The target is the TnsA endonuclease of Gammaproteobacteria, possibly a single domain of it: MPPCLLLELKPRKALKENIDQLRDGFYAAREYASSMQGWRFEVRTELSLIPALVSNANFLARYHAISLEDQFPDYPKRLFEELSARGRATPEILITACCSTFEEKAMALPYVWAMLAQRIVAFDIYSPIDNRSPIWIPS

Our starting design is a 65-residue minibinder: MRTVRLRSGDNVATFTRNEETGLYRVRIEAKGTVVEFEADEEDAFNLVFLAMQLPEFYGAEVTVE

Here is the predicted structure of the unmutated complex.
């Protein structure tokens, strides 16, 4: 689990519960099971990281086909150049640096996922992707 | 008044800013269920991100109206 789990449980739980009312309860069951075991730090082993690897792959699968070239607005170019200048950032940092409005950030976010899916940008494949996940230009 | 829309098939999430209050009206319709509430900008944007992570919204098209 992410190192910020304790600090984000209340707002993430409220947001999760609203979304879970729209679903079969699958994600609510996962979050509640973690919450009911108390404030356990995740013990990282190679086997405990496999679910994140699979869920990241399923999430990113649909972004493999998104074109990063000749886009208008040119979000892929802006995002890549900003990350290249920083070397390392988070999705939240990139879209905030490249975009001014809520609408622009929402429009840009799929291109961050596309750059991860297409391996133009690297991330920790064993941690669940979120807006605060470190991402970087691969060496 | 602008609305951000995430769409994947019949699944739709919309985020509309009330310019007088700065709050976002969030409406998520998926699997025949509708949830609707208001949130501040930070929470509303966290919901944009979280919605994209739901299987119902994988690869959702993002548009602004």
């Amino acid at each position: 689990m992410p190192p910020c789990l304790l600090l984000e449980l209340k707002p993430r739980k409220a947001l999760k519960e609203n979304i879970d009312q729209l679903r079969d309860g699958f994600y609510a069951a996962r979050e509640y099971a973690s919450s009911m075991q108390g404030w356990r730090f995740e013990v990282r082993t190679e086997l405990s990281l496999i679910p994140a690897l699979v869920s990241n792959a399923n999430f990113l699968a649909r972004y493999h086909a998104i074109s990063l070239e000749d886009q208008f607005p040119d979000y892929p170019k802006r995002l890549f150049e900003e990350l290249s200048a920083r070397g390392r950032a988070t999705p939240e940092i990139l879209i905030t640096a490249c975009c001014s409005t809520f609408e622009e950030k929402a429009m840009a976010l799929p291109y961050v996922w596309a750059m991860l899916a297409q391996r133009i940008v690297a991330f920790d494949i064993y941690s669940p992707i979120d807006n605060r996940s470190p991402i970087w230009i691969p060496s | 008044m602008r609305t951000v829309r995430l769409r994947s098939g019949d699944n739709v999430a919309t985020f509309t800013r009330n310019e007088e209050t700065g709050l976002y009206r969030v409406r998520i319709e998926a699997k025949g269920t509708v949830v609707e509430f208001e949130a501040d900008e930070e929470d509303a944007f966290n919901l944009v991100f979280l919605a994209m992570q739901l299987p119902e919204f994988y690869g959702a098209e993002v548009t602004v109206e």

The site is largely helical. The binder's helix and neighbouring strands cover a hydrophobic patch around target Phe102, Ala106, Leu109 and Pro110, while the helix end and following loop reach target Phe59. Every structure and binding outcome we will see is computed, and nothing has been measured. Each swap changes the binder, and each mutant is compared with the working design, the best so far.

## Mutant 1

We swap methionine 52 to histidine and glutamine 53 to methionine. Met52 rests on target Leu109 and Pro110; Gln53 touches target Phe59 and hydrogen-bonds to the Ile129 backbone.

For binding, the pair is predicted to be strongly detrimental. His52 hydrogen-bonds to target Tyr63 but leaves Pro110, Met53 loses the backbone bond, and the binder shifts. Either loss could matter.

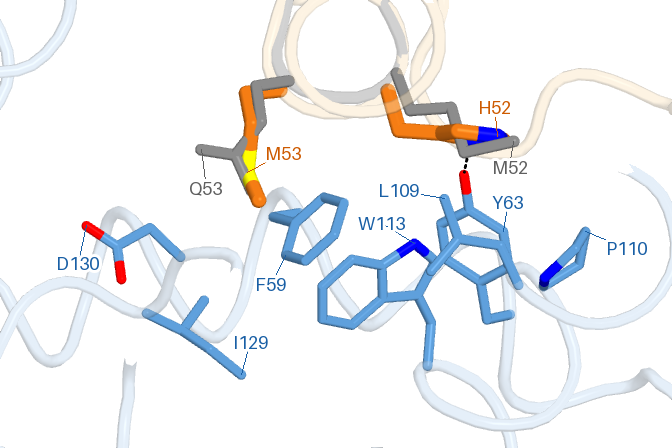
Methionine 52 to histidine and glutamine 53 to methionine near target Phe59, Tyr63 and Leu109, with old side chains gray, new ones orange and target residues blue. Here and below, any dashes link polar atoms that lie close in one sampled model; the text follows the consensus of the predictions, so the two can differ.

## Mutant 2

Now take isoleucine 28 to phenylalanine and glutamine 53 to leucine. Ile28 touches target Leu22, and Gln53 meets Phe59 and Ile129.

Predicted binding afterwards is about the same, so we keep the starting design. Phe28 finds no stable partner, and Leu53 holds only target Phe59. The glutamine's hydrogen bond seems dispensable.

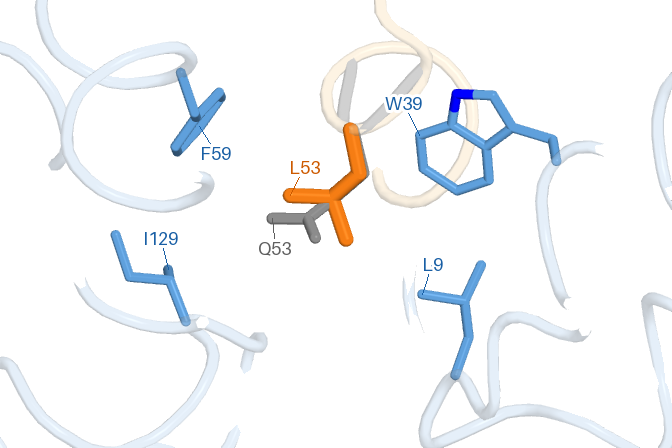
Glutamine 53 to leucine, with target Phe59 and Ile129.

## Mutant 3

Next come tyrosine 24 to glutamine and alanine 60 to glutamine. Tyr24 lies against target Phe102, while Ala60 grazes Tyr63.

This mutant shows much weaker predicted binding. Gln24 still reaches target Phe102 and Gln60 hydrogen-bonds to Tyr63, but binder Tyr58 loses target Asn58 and Phe59. A polar amide may cover Phe102 less well than a ring.

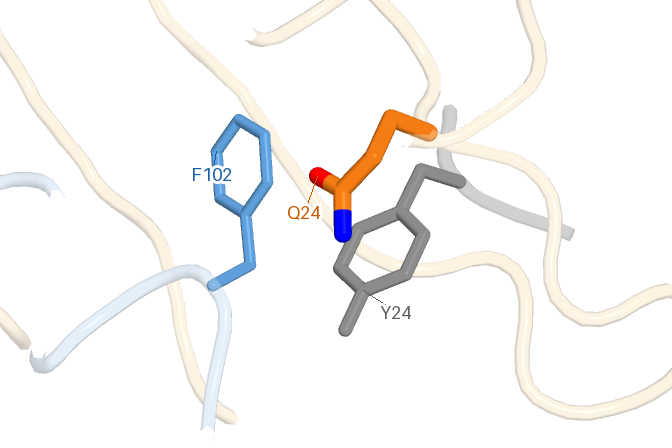
Tyrosine 24 to glutamine, beside target Phe102.

## Mutant 4

Here we swap serine 8 to arginine and glutamine 53 to methionine. Ser8 has no lasting contact; Gln53 meets target Phe59 and Ile129.

The combination is predicted to help binding and becomes the working design. Met53 nestles against both target residues, plausibly a good hydrophobic fit. Arg8 touches target Arg62 despite their like charges. Since Met53 also appears in the first mutant, suspicion there turns to His52.

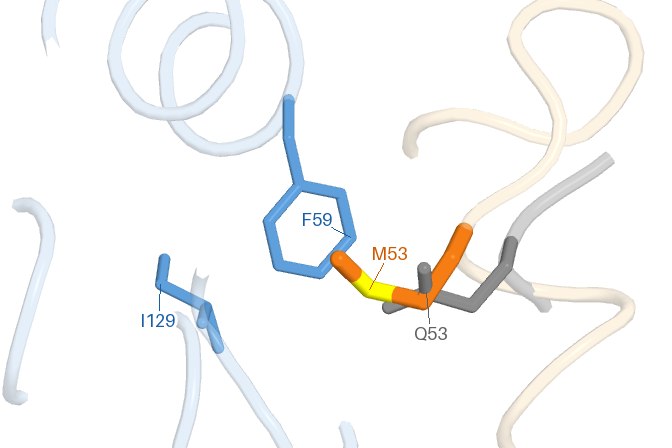
Glutamine 53 to methionine, with target Phe59 and Ile129.

## Mutant 5

We try glutamate 20 to arginine and methionine 52 to histidine. Glu20 makes no regular contact, and Met52 covers target Leu109 and Pro110.

Modelled binding falls sharply. Arg20 stays unengaged, while His52 again gains target Tyr63 and loses Pro110. Both histidine mutants suggest that this spot prefers a flexible, nonpolar chain.

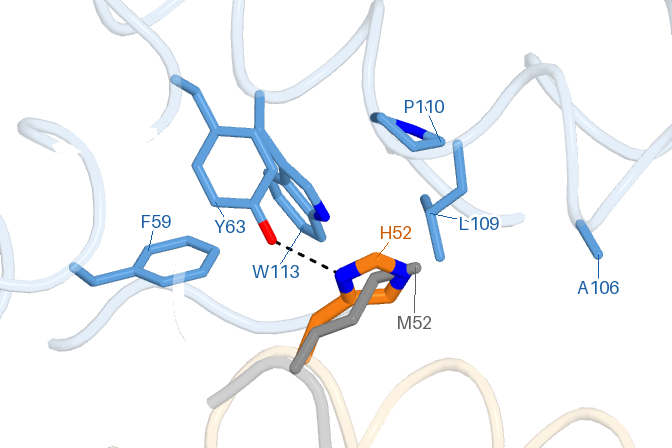
Methionine 52 to histidine, among target Tyr63, Leu109 and Pro110.

## Mutant 6

In the loop after the helix, we swap glutamate 56 to tyrosine and tyrosine 58 to valine. Glu56 brushes target Phe26; Tyr58 sits on target Asn58 and Phe59.

This mutant is expected to bind far less well. Tyr56 only skims target Gly25, and Val58 trades Asn58 for Arg62 and Tyr63. Valine may be too short to replace the ring.

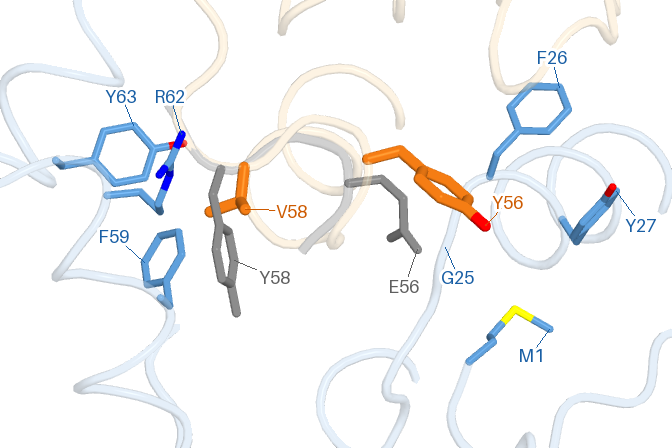
Tyrosine 58 to valine and glutamate 56 to tyrosine, with target Phe26, Phe59, Arg62 and Tyr63.

## Mutant 7

On the strands, we swap isoleucine 28 to alanine and phenylalanine 37 to isoleucine. Ile28 now just grazes target Leu22, and Phe37 touches Leu15.

For predicted binding, the pair is neutral, and we leave it behind. Ala28 has no steady partner, and Ile37 moves to target Leu22. This edge appears tolerant.

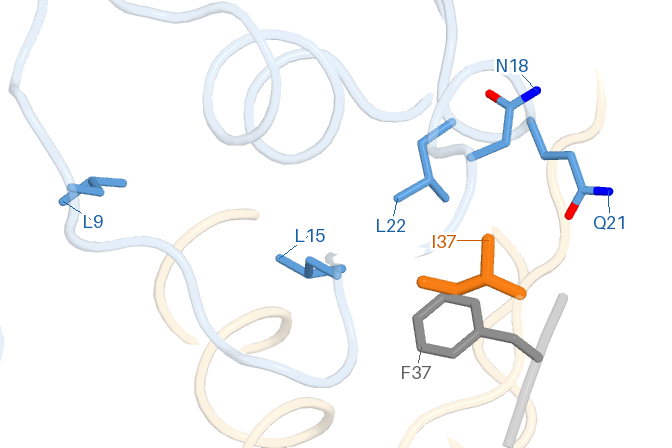
Phenylalanine 37 to isoleucine, near target Leu15 and Leu22.

## Mutant 8

Now consider phenylalanine 37 to valine and methionine 53 to arginine. Phe37 contacts target Leu15; Met53 contacts Phe59 and Ile129.

Predicted binding improves, and we carry both swaps forward. Val37 lightly touches target Arg30 and Ala33. Arg53 keeps target Phe59 and hydrogen-bonds to Ser55. Its long stem and polar tip may suit this mixed surface, though either swap could be responsible.

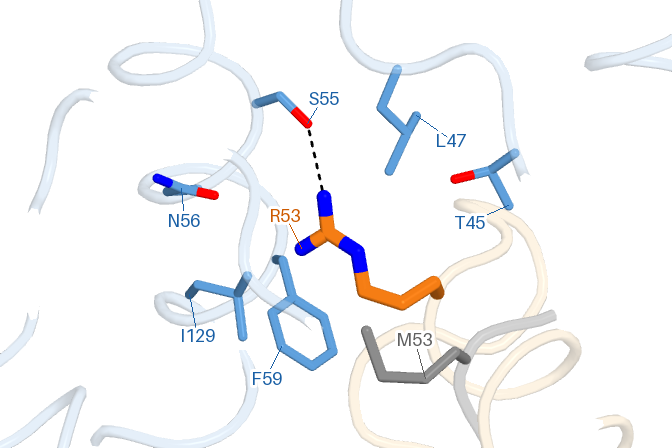
Methionine 53 to arginine, with target Ser55, Phe59 and Ile129.

## Mutant 9

We swap phenylalanine 45 to tyrosine and tyrosine 58 to glutamine. Phe45 contacts target Ile95, Phe102, Lys105, Ala106 and Leu109; Tyr58 contacts Asn58, Phe59 and Arg62.

The mutant shows greatly reduced binding in the prediction. Tyr45 retains only target Phe102 and Lys105, and Gln58 only Phe59. The hydroxyl may fit poorly in the hydrophobic patch, but the lost ring at 58 could matter as much.

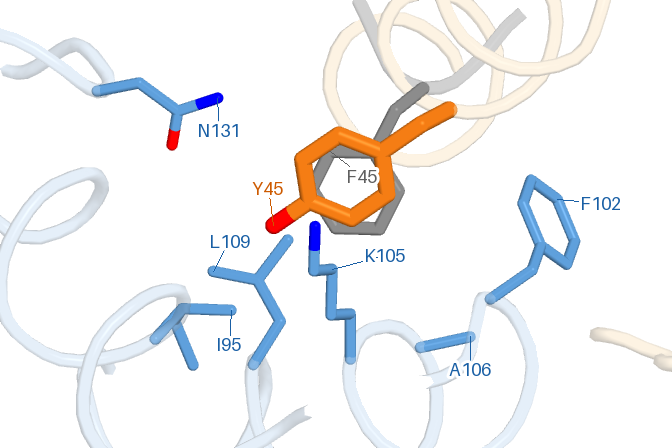
Phenylalanine 45 to tyrosine, among target Ile95, Phe102 and Lys105.

## Mutant 10

Take tyrosine 58 to isoleucine and glycine 59 to tryptophan. Tyr58 spans target Asn58, Phe59 and Arg62, and Gly59 makes a backbone hydrogen bond to target Tyr63.

For binding, this is predicted to be highly detrimental. The binder cannot be placed reliably, so we have no contacts to interpret. Perhaps the loop needs its ring, or glycine's flexibility.

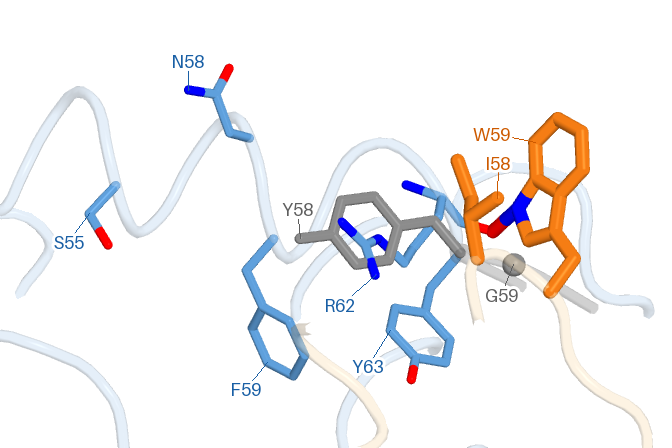
Tyrosine 58 to isoleucine and glycine 59 to tryptophan, near target Phe59, Arg62 and Tyr63.

## Mutant 11

Next are leucine 54 to isoleucine and tyrosine 58 to arginine. Leu54 currently has no firm contact; Tyr58 lies along target Asn58, Phe59 and Arg62.

Computed binding is much reduced. Ile54 stays unengaged and Arg58 keeps the same partners, although binder Val62 loses target Pro110. The contacts explain little; repulsion from target Arg62 is one possibility.

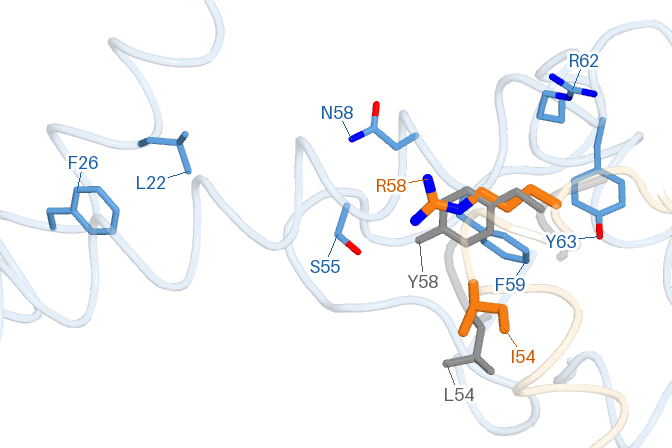
Tyrosine 58 to arginine and leucine 54 to isoleucine, with target Phe26, Phe59 and Arg62.

## Mutant 12

We swap glutamate 36 to tyrosine and phenylalanine 57 to tryptophan. Glu36 has no consistent partner, and Phe57 brushes target Tyr63.

This mutant shows weaker predicted binding. Tyr36 grazes target Leu5, Trp57 makes no stable contact, and binder Gly59 loses its bond to target Tyr63. The larger ring may disturb the loop.

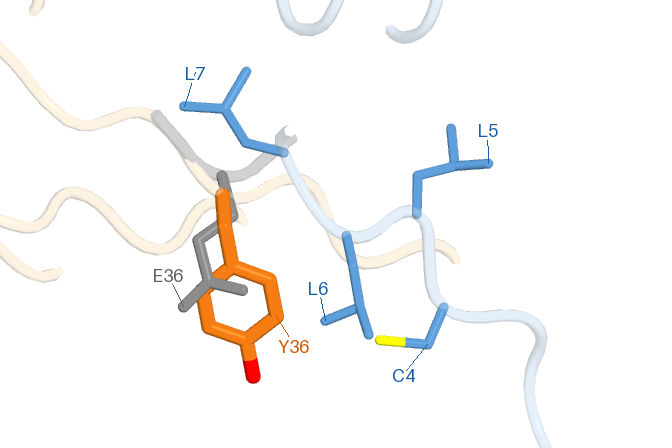
Glutamate 36 to tyrosine, near target Leu5.

## Mutant 13

Here we have valine 37 to phenylalanine and leucine 47 to tryptophan. Val37 skims target Arg30 and Ala33; Leu47 currently lacks a steady contact.

The predicted effect on binding is neutral, so the working design stands. Phe37 finds no partner, while Trp47 reaches target Leu9 and Ala29. Extra bulk here seems to buy little.

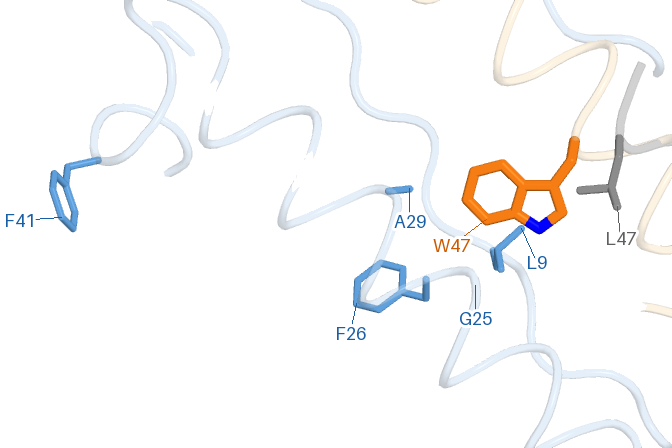
Leucine 47 to tryptophan, with target Leu9 and Ala29.

## Mutant 14

Now try tyrosine 58 to methionine and glycine 59 to aspartate. These binder residues hold target Asn58, Phe59 and Arg62, and the bond to Tyr63.

Expected binding drops steeply, and no trustworthy arrangement emerges. Every replacement of Tyr58 has fared badly, which suggests its ring matters, although each came with a second swap.

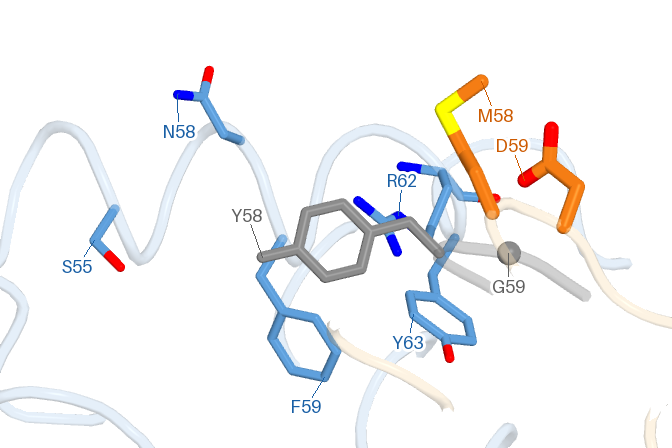
Tyrosine 58 to methionine and glycine 59 to aspartate, near target Phe59, Arg62 and Tyr63.

## Mutant 15

We swap glutamate 36 to arginine and glutamate 41 to methionine. Glu36 has no settled contact, and Glu41 just reaches target Phe102.

The mutant is predicted to bind less well. Arg36 remains unengaged and Met41 settles against target Phe102, but binder Phe45 loses target Ile95. The new contact may displace a more useful one.

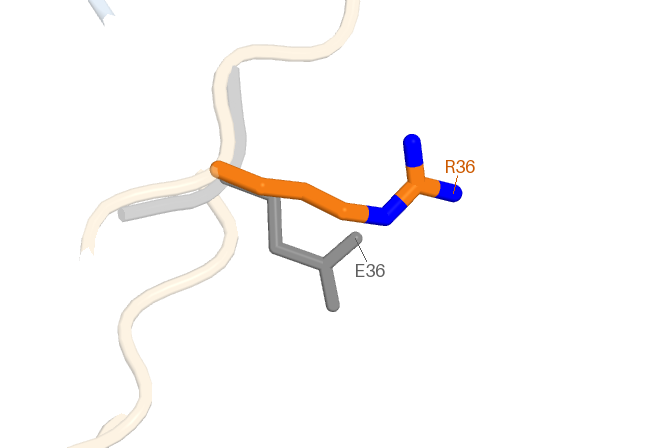
Glutamate 36 to arginine, with no target residue close enough to draw.

## Mutant 16

We swap alanine 30 to arginine and phenylalanine 45 to methionine. Ala30 has no stable partner; Phe45 occupies the patch around target Ile95 and Phe102.

For binding, the pair is predicted to be beneficial, and we keep it. Arg30 forms a salt bridge with target Glu46. Met45 retains target Ile95, Phe102 and Lys105, giving up Ala106 and Leu109. As the binder shifts, its Asn46 hydrogen-bonds to target Asn131. The charge pair and methionine's adaptable shape could both contribute.

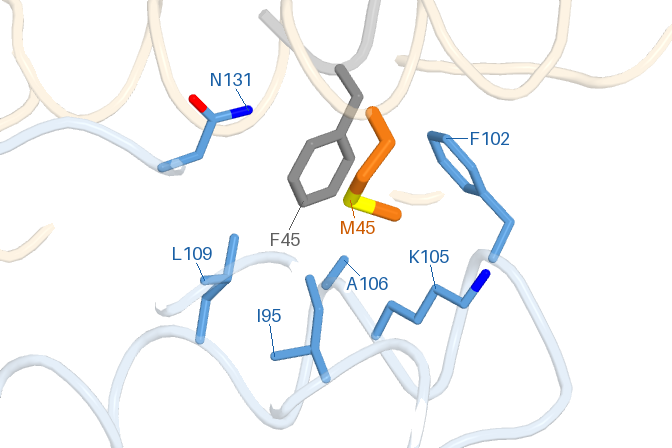
Phenylalanine 45 to methionine, among target Ile95, Phe102 and Lys105.

That mutant is our best overall, with a confidently modelled interface and far better predicted binding than the start. It carries Arg8, Arg30, Val37, Met45 and Arg53: MRTVRLRRGDNVATFTRNEETGLYRVRIERKGTVVEVEADEEDAMNLVFLAMRLPEFYGAEVTVE

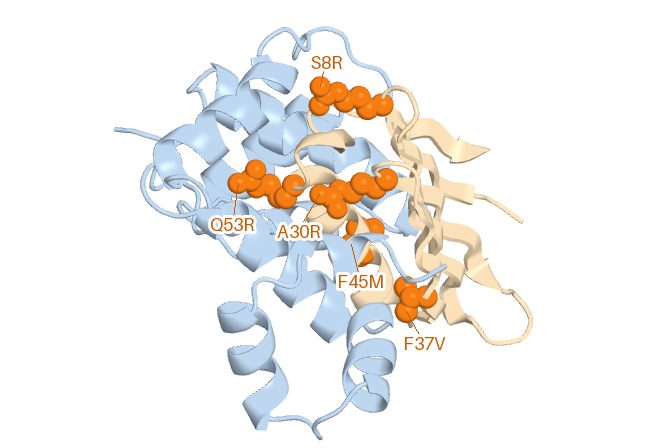
The final complex, with the target pale blue, the binder pale orange and side chains that differ from the start as orange spheres.

So what does this target want? Remembering that the swaps all came in pairs, the predictions favor hydrophobic cover around target Phe102, supplied by binder Val4, Phe15, Tyr24, Val48 and a nonpolar residue at 45. They favor methionine at 52 against target Leu109 and Pro110, with binder Val62 and Val64 alongside. In the final model, binder Leu47, Leu50 and Leu54 also cover target Trp39.

Around target Phe59, they favor a long side chain at 53, especially arginine reaching Ser55, followed by Tyr58 and Gly59 in the binder's loop. Opposite target Glu46, they favor positive charge, from binder Arg30 and Lys31. Binder positions 28 and 37 look forgiving.

The predictions argue against histidine at 52, against replacing Tyr58 or Gly59, and more tentatively against glutamine at 24, tyrosine at 45 or changing Glu36. Above all, they disfavor gaining a hydrogen bond to target Tyr63 at the expense of existing hydrophobic packing.